# Mutating a minibinder against a clostridial acetyltransferase

The starting design is a helical, 81-residue minibinder that rests one helix and a loop against its target, ribosomal-protein-alanine N-acetyltransferase from Clostridia.

Starting design: PPTIQEEAGMDARQYDRVLKRLKRELRKAGLPFEPGNVERALQRLIEKEKDQPYLAELAELSPELIARLAAAIAETKRRRQ

Target: MSGTVELTTDRLILRRHQPEDAAVLFEILGSDPQMFEYSGWNPYQTKEKAAETIETFIKSYDDPHFYGWGIVNKGKLVGTIGAYDYDADKNQIEIGMSIDRASWGQGFATEALIVVLHYLTEDENIQAVTGWCASDNIGSLKAMEKAGMKRIRLEKEALTINHRMFDKLIFEYTS

The predicted pose of the binder on its target:
Amino acid sequence: MSGTVELTTDRLILRRHQPEDAAVLFEILGSDPQMFEYSGWNPYQTKEKAAETIETFIKSYDDPHFYGWGIVNKGKLVGTIGAYDYDADKNQIEIGMSIDRASWGQGFATEALIVVLHYLTEDENIQAVTGWCASDNIGSLKAMEKAGMKRIRLEKEALTINHRMFDKLIFEYTS
Amino acid sequence: PPTIQEEAGMDARQYDRVLKRLKRELRKAGLPFEPGNVERALQRLIEKEKDQPYLAELAELSPELIARLAAAIAETKRRRQ
Repeated sequence: MSGTVELTTDRLILRRHQPEDAAVLFEILGSDPQMFEYSGWNPYQTKEKAAETIETFIKSYDDPHFYGWGIVNKGKLVGTIGAYDYDADKNQIEIGMSIDRASWGQGFATEALIVVLHYLTEDENIQAVTGWCASDNIGSLKAMEKAGMKRIRLEKEALTINHRMFDKLIFEYTS
Repeated sequence: PPTIQEEAGMDARQYDRVLKRLKRELRKAGLPFEPGNVERALQRLIEKEKDQPYLAELAELSPELIARLAAAIAETKRRRQ
């Protein structure tokens, strides 16, 4: 297991976080209320919390089962993607991501998912990668489908976000 | 007023991860998904996972907030399939 190694696509660099990322993530993810619609709260809502979160990422990169990337396009940090909650019994991990709202509609979520799914399954020998979204989160569900993930389950009223209940759509990618 | 999830500083993904880990632990132990069992499992999860960036915020929870969070988790999840 190699953990968080740098990955590249035609337009993206997925790299380890660095201290300077905290201020950017506060600005693009933490201060935009529309980024909270399907997440409720996030660790970047204050500059102090963003810095603590990034410091924890940086401390974690020596773990060969830790997967936490910043997504960079044209030298600008536009989001995050990572995989977590590795289940050794099933050889399975969960993937999650957030893309800056100003960068939506350009296929960045799909492009990042494709390279990470390939890395996790082909290079890290993980058997399955799961993901989920609220059923109403059309952008997220389309990105996962376009990246080759299959919808495998609907869990009714499984999410409470901003005092509202949503169904949870669960996706899976297998090698 | 904030939800218990918001007061605990967890986004929906972190909450989902915590819930999955607690269900797995209690199922393996053969214990019912009740507030006391959930609270003890949550305390163990926090201790074991405090260095994980996706769960690091749990390390900052007060014992009172942990108890309230566990109670809310136990009640809400029992009503789901």

Along the binder's helix 2, R13, K20, R21, R24 and K28 form salt bridges with an acidic patch made of target D85, D87, D89 and E94. In the binder's loop, P53 and Y54 lie against an aromatic surface that includes target F57, F66 and Y84.

Every structure and binding verdict here comes from computation, not measurement. Each mutant is made from the working design, the best so far, and compared with it. Residues belong to the binder unless marked as the target's.

## 1. E6Q+E57R+R80A

E6 grazes target N162 and H163, E57 rests against target W41 and K49, and R80 hydrogen-bonds to the backbone of target E157 and A158. What happens when all three change?

Prediction: Binding is expected to weaken, and no reliable pose emerges. Placing arginine near target K49 may cause repulsion, though the other mutations could also contribute.

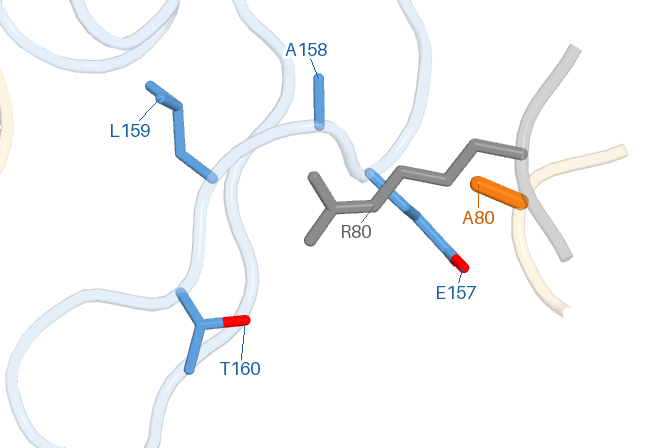
R80A, overlaid on the earlier pose near target E157 and A158, with the old side chain gray, the new one orange and target residues blue. Each close-up shows one of several predicted models, with close polar atoms joined by dashes; a bond that most other predictions lack is treated as absent in the text.

## 2. Q52M+A56F

Q52 in the loop and A56 in helix 4 only brush target T56. What do hydrophobic replacements do?

Prediction: The pair is predicted to be neutral and is not kept. Neither new side chain holds a target contact. The binder shifts, gaining hydrogen bonds from Q5 and E6 while losing contacts from T3 and A12, changes that may cancel out.

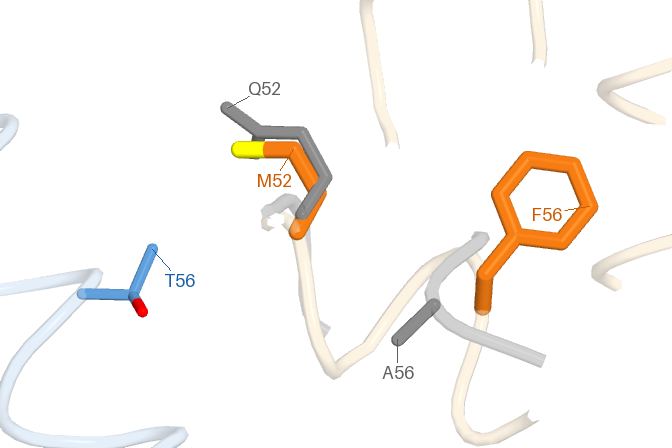
Q52M+A56F beside target T56, with the old binder laid onto the new pose.

## 3. P53I+Y54V

P53 lies against target T56, F57, S60 and F66, while Y54 meets the aromatic surface and hydrogen-bonds to the backbone of target Y67. How do branched aliphatic residues compare?

Prediction: Computed binding is about the same, so the working design stands. I53 retains most of proline's contacts, but V54 makes no lasting contact. The contacts do not explain why losing the tyrosine costs so little.

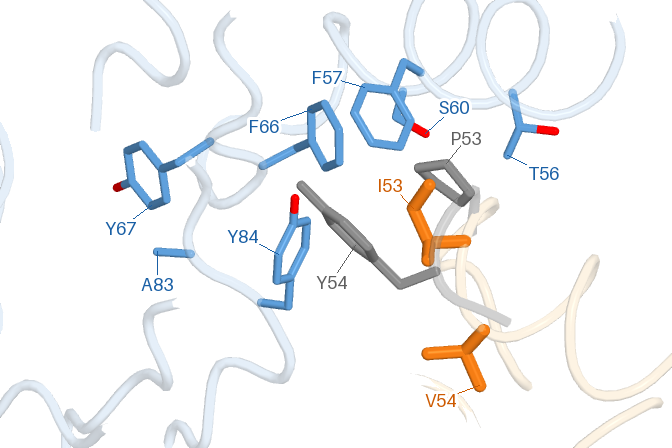
P53I+Y54V with target T56, F57, F66 and Y84.

## 4. G9D+Y54E

G9, in the loop before helix 2, skims target W41, and Y54 sits among target F57, F66 and Y84. What if both become acidic?

Prediction: This mutant is predicted to be deleterious and cannot be placed with confidence. A carboxylate probably suits the aromatic surface poorly, although losing glycine may matter too.

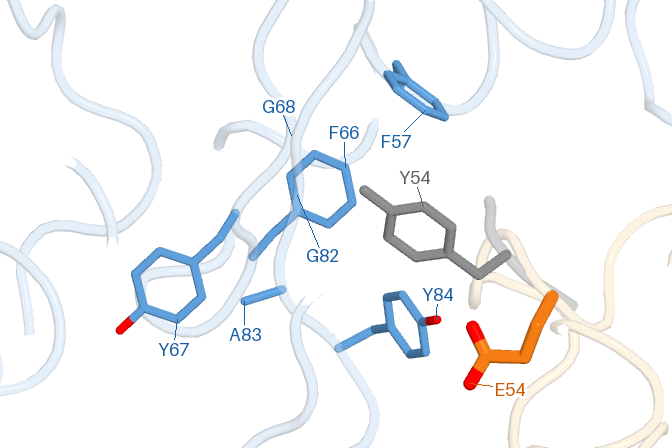
Y54E, overlaid on the earlier pose among target F57, F66 and Y84.

## 5. G9S+K77I+R80A

G9 lightly touches target W41. In helix 5, K77 has no regular partner and R80 reaches target E157 and A158. How does this combination fare?

Prediction: The mutations are predicted to weaken binding, leaving the pose uncertain. R80A removes a hydrogen-bond donor, but it is not tested alone, so its share is unknown.

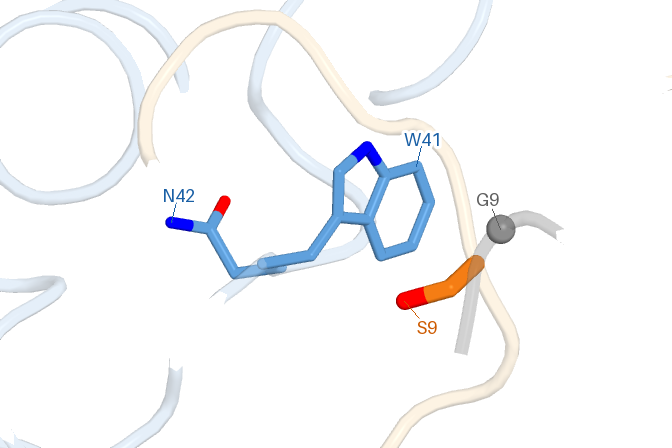
G9S, superimposed on the earlier pose near target W41 and N42.

## 6. G9Q

What does glutamine alone do at G9, on the edge of target W41?

Prediction: Modelled binding weakens, with no dependable pose. The loop may need a backbone shape that favors glycine, or there may be little room for a side chain.

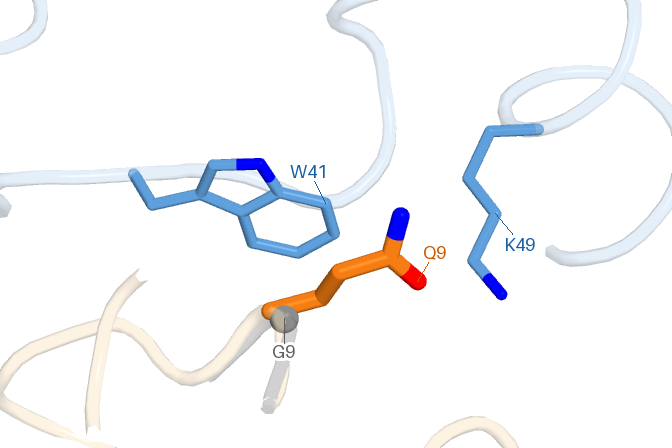
G9Q, laid onto the earlier pose near target W41 and K49.

## 7. G9V+Q14L

G9 and helix 2's Q14 both make glancing contact with target W41. What comes of offering its ring two hydrophobic neighbors?

Prediction: The predicted effect is deleterious, and the binder's placement is unresolved. With acidic, polar and hydrophobic replacements for G9 all appearing in poorer mutants, glycine's loss is the likeliest cause.

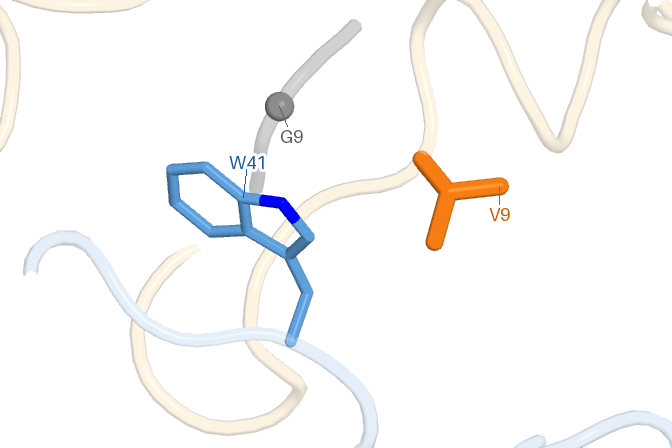
G9V, overlaid on the earlier pose beside target W41.

## 8. R17E+E57D

R17 in helix 2 leans on target Y84, and E57 in helix 4 on target W41 and K49. What follows from reversing one charge and shortening the other side chain?

Prediction: Weaker binding is predicted, without a trustworthy pose. E17 would bring negative charge toward the target's acidic patch, a plausible but unisolated cause.

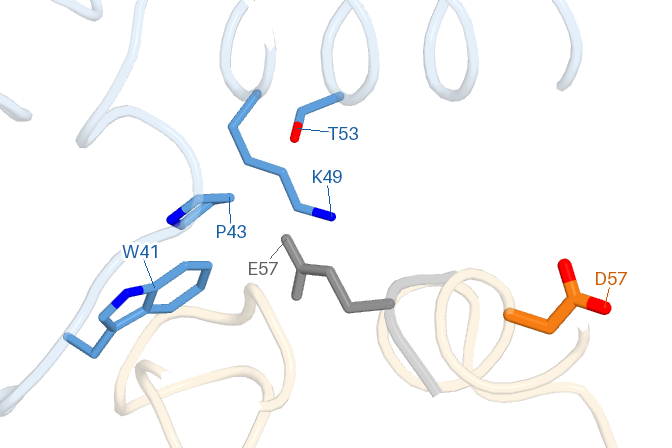
E57D, superimposed on the earlier pose near target W41 and K49.

## 9. Q14T+R17Y

Q14 grazes target W41 and R17 rests on target Y84. How do threonine and tyrosine do in their places?

Prediction: Together they are predicted to strengthen binding, and this mutant becomes the working design. T14 still only brushes target W41, while Y17 lies against target D85. In helix 1, Q5 and E6 gain hydrogen bonds to target T160 and H163, as T3 and A12 lose contacts. The benefit may come partly from this resettling, and neither mutation can claim it alone.

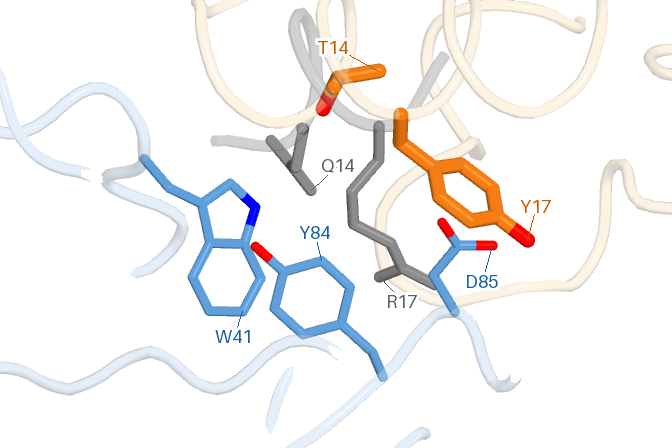
Q14T+R17Y with target W41, Y84 and D85.

## 10. P53E

P53 now sits against target T56 and F57. What does glutamate do there?

Prediction: This mutation is predicted to be strongly deleterious, and no convincing pose is found. Since isoleucine is tolerated in mutant 3, charge against a largely nonpolar surface seems a likelier problem than the loss of proline's rigidity.

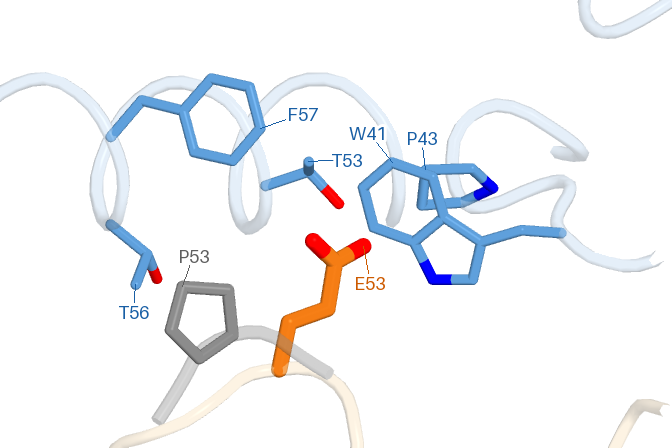
P53E, laid onto the earlier pose near target T56 and F57.

## 11. L55F

Loop residue L55 has no consistent contact with the target. What changes with phenylalanine?

Prediction: L55F is predicted to strengthen binding greatly and joins the working design. F55 reaches target Y84, probably extending the loop's aromatic packing. The backbones of Y54 and A12 gain hydrogen bonds to target W41 and S39, respectively, while hydrogen bonds to target G40 and Y84 are lost.

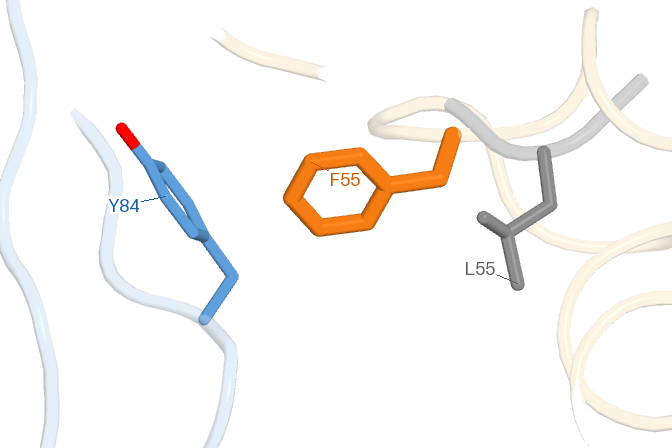
L55F beside target Y84.

## 12. D16S+K28R+E57D

D16 pairs with target K168 but sits near the like-charged target E94. K28 pairs with target D89, and E57 now only skims target W41. What is the effect of changing all three?

Prediction: The set is predicted to be beneficial and is carried forward. S16 hydrogen-bonds to target K168, presumably with the repulsion relieved. R28 bridges target D87 and D89, despite the nearby target K90, and D57 forms a salt bridge with target K49. Any of these could help, and the presence of E57D here points to R17E as the trouble in mutant 8.

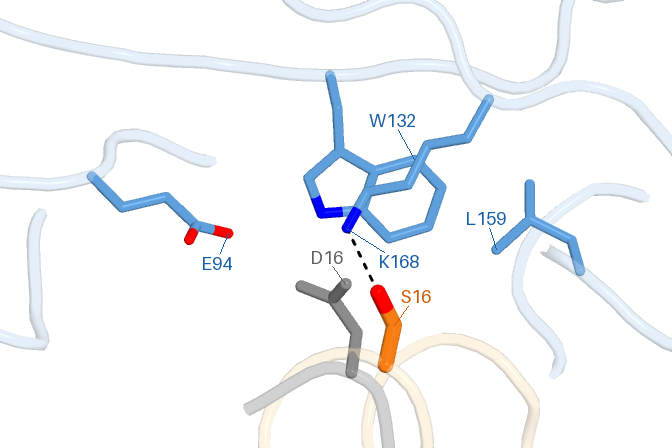
D16S with target E94, W132, L159 and K168.

## 13. E6M

E6 in helix 1 now lies against target H163 and hydrogen-bonds to it. How does methionine compare?

Prediction: Binding is expected to weaken sharply, and the complex has no reliable arrangement. Methionine offers similar reach but is a poor hydrogen-bond partner, suggesting that the carboxylate matters.

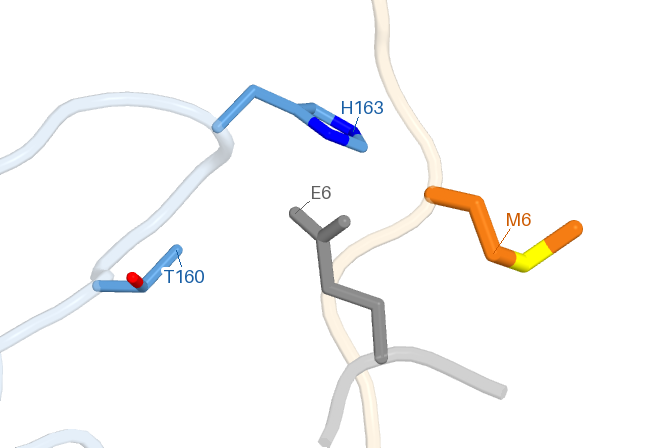
E6M, overlaid on the earlier pose near target T160 and H163.

## 14. E6N+R21G+F55Y

E6 hydrogen-bonds to target H163, R21 forms a salt bridge with target D85, and F55 meets target Y84. What do these replacements bring?

Prediction: A large loss of binding is predicted, with the pose in doubt. Asparagine is shorter than glutamate, glycine removes a charge and may loosen helix 2, and tyrosine adds a hydroxyl to a packing site. Their effects cannot be separated.

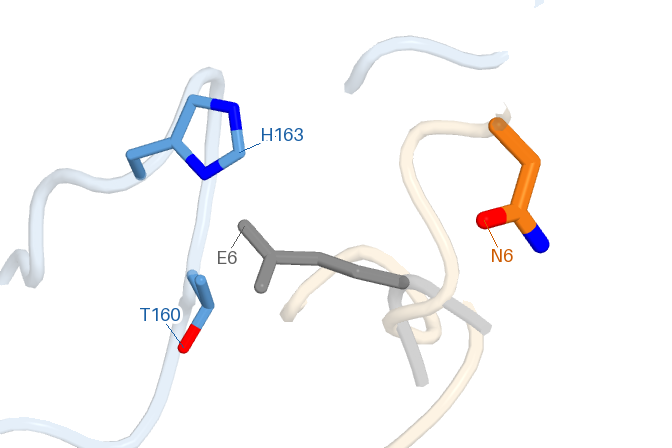
E6N, superimposed on the earlier pose near target T160 and H163.

## 15. R28K+Y54R

R28 pairs with target D87 and D89, while Y54 nestles among target W41, F57, F66 and Y84. What if lysine returns and arginine replaces the ring?

Prediction: The pair is predicted to be highly deleterious, and no firm placement emerges. Lysine serves at position 28 in earlier working designs, so charge at position 54 is the stronger suspect.

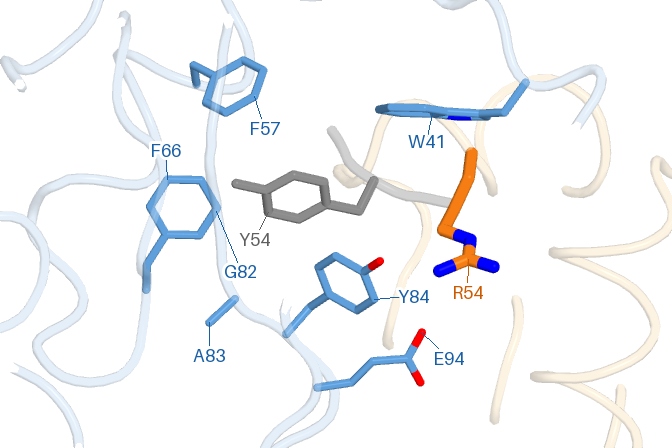
Y54R, laid onto the earlier pose among target W41, F57, F66 and Y84.

## 16. R13P+P53Y

R13 touches target W41 and W132 and shares a backbone hydrogen bond with target S39. P53 contacts target T56, F57 and F66. What results from adding one proline and replacing another?

Prediction: Computed binding is much weaker, with no credible pose. Proline lacks a backbone NH and could disrupt the bond to target S39, while tyrosine may crowd position 53. Either could be responsible.

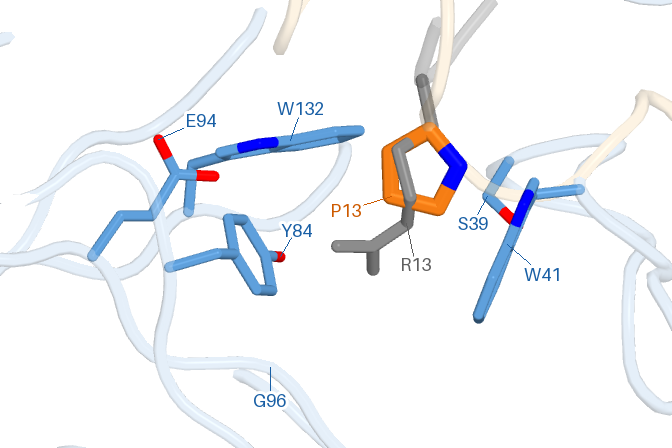
R13P, overlaid on the earlier pose near target S39, W41 and W132.

## Which design comes out best?

The best design carries Q14T+D16S+R17Y+K28R+L55F+E57D, from mutants 9, 11 and 12. It is predicted to bind far more strongly than the start, and its interface is modelled with confidence.

Final design: PPTIQEEAGMDARTYSYVLKRLKRELRRAGLPFEPGNVERALQRLIEKEKDQPYFADLAELSPELIARLAAAIAETKRRRQ

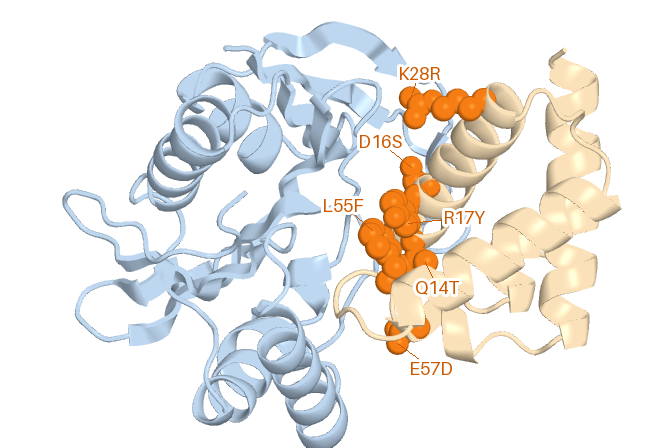
The final complex, with the target pale blue, the binder pale orange and side chains that differ from the start as orange spheres.

## What does this target want from a binder?

The predictions favor a positive face on helix 2, with K20, R21, R24 and R28 meeting the target's acidic patch, alongside uncharged S16 and Y17. At the start of that helix, the backbones of A12 and R13 hydrogen-bond to target S39. Acidic side chains suit position 6, by target H163, and positions 57 and 60, by target K49.

Against the target's aromatic surface, they favor a compact nonpolar residue at 53 followed by Y54 and F55. Phenylalanine at 55 gives the clearest single gain, while valine at 54 is tolerated alongside I53 in the starting design.

The predictions argue against replacing G9 or E6, or putting glutamate at 53. Less directly, the combined mutants caution against charge at 54, an acid at 17, and proline or glycine at helix 2's contact positions.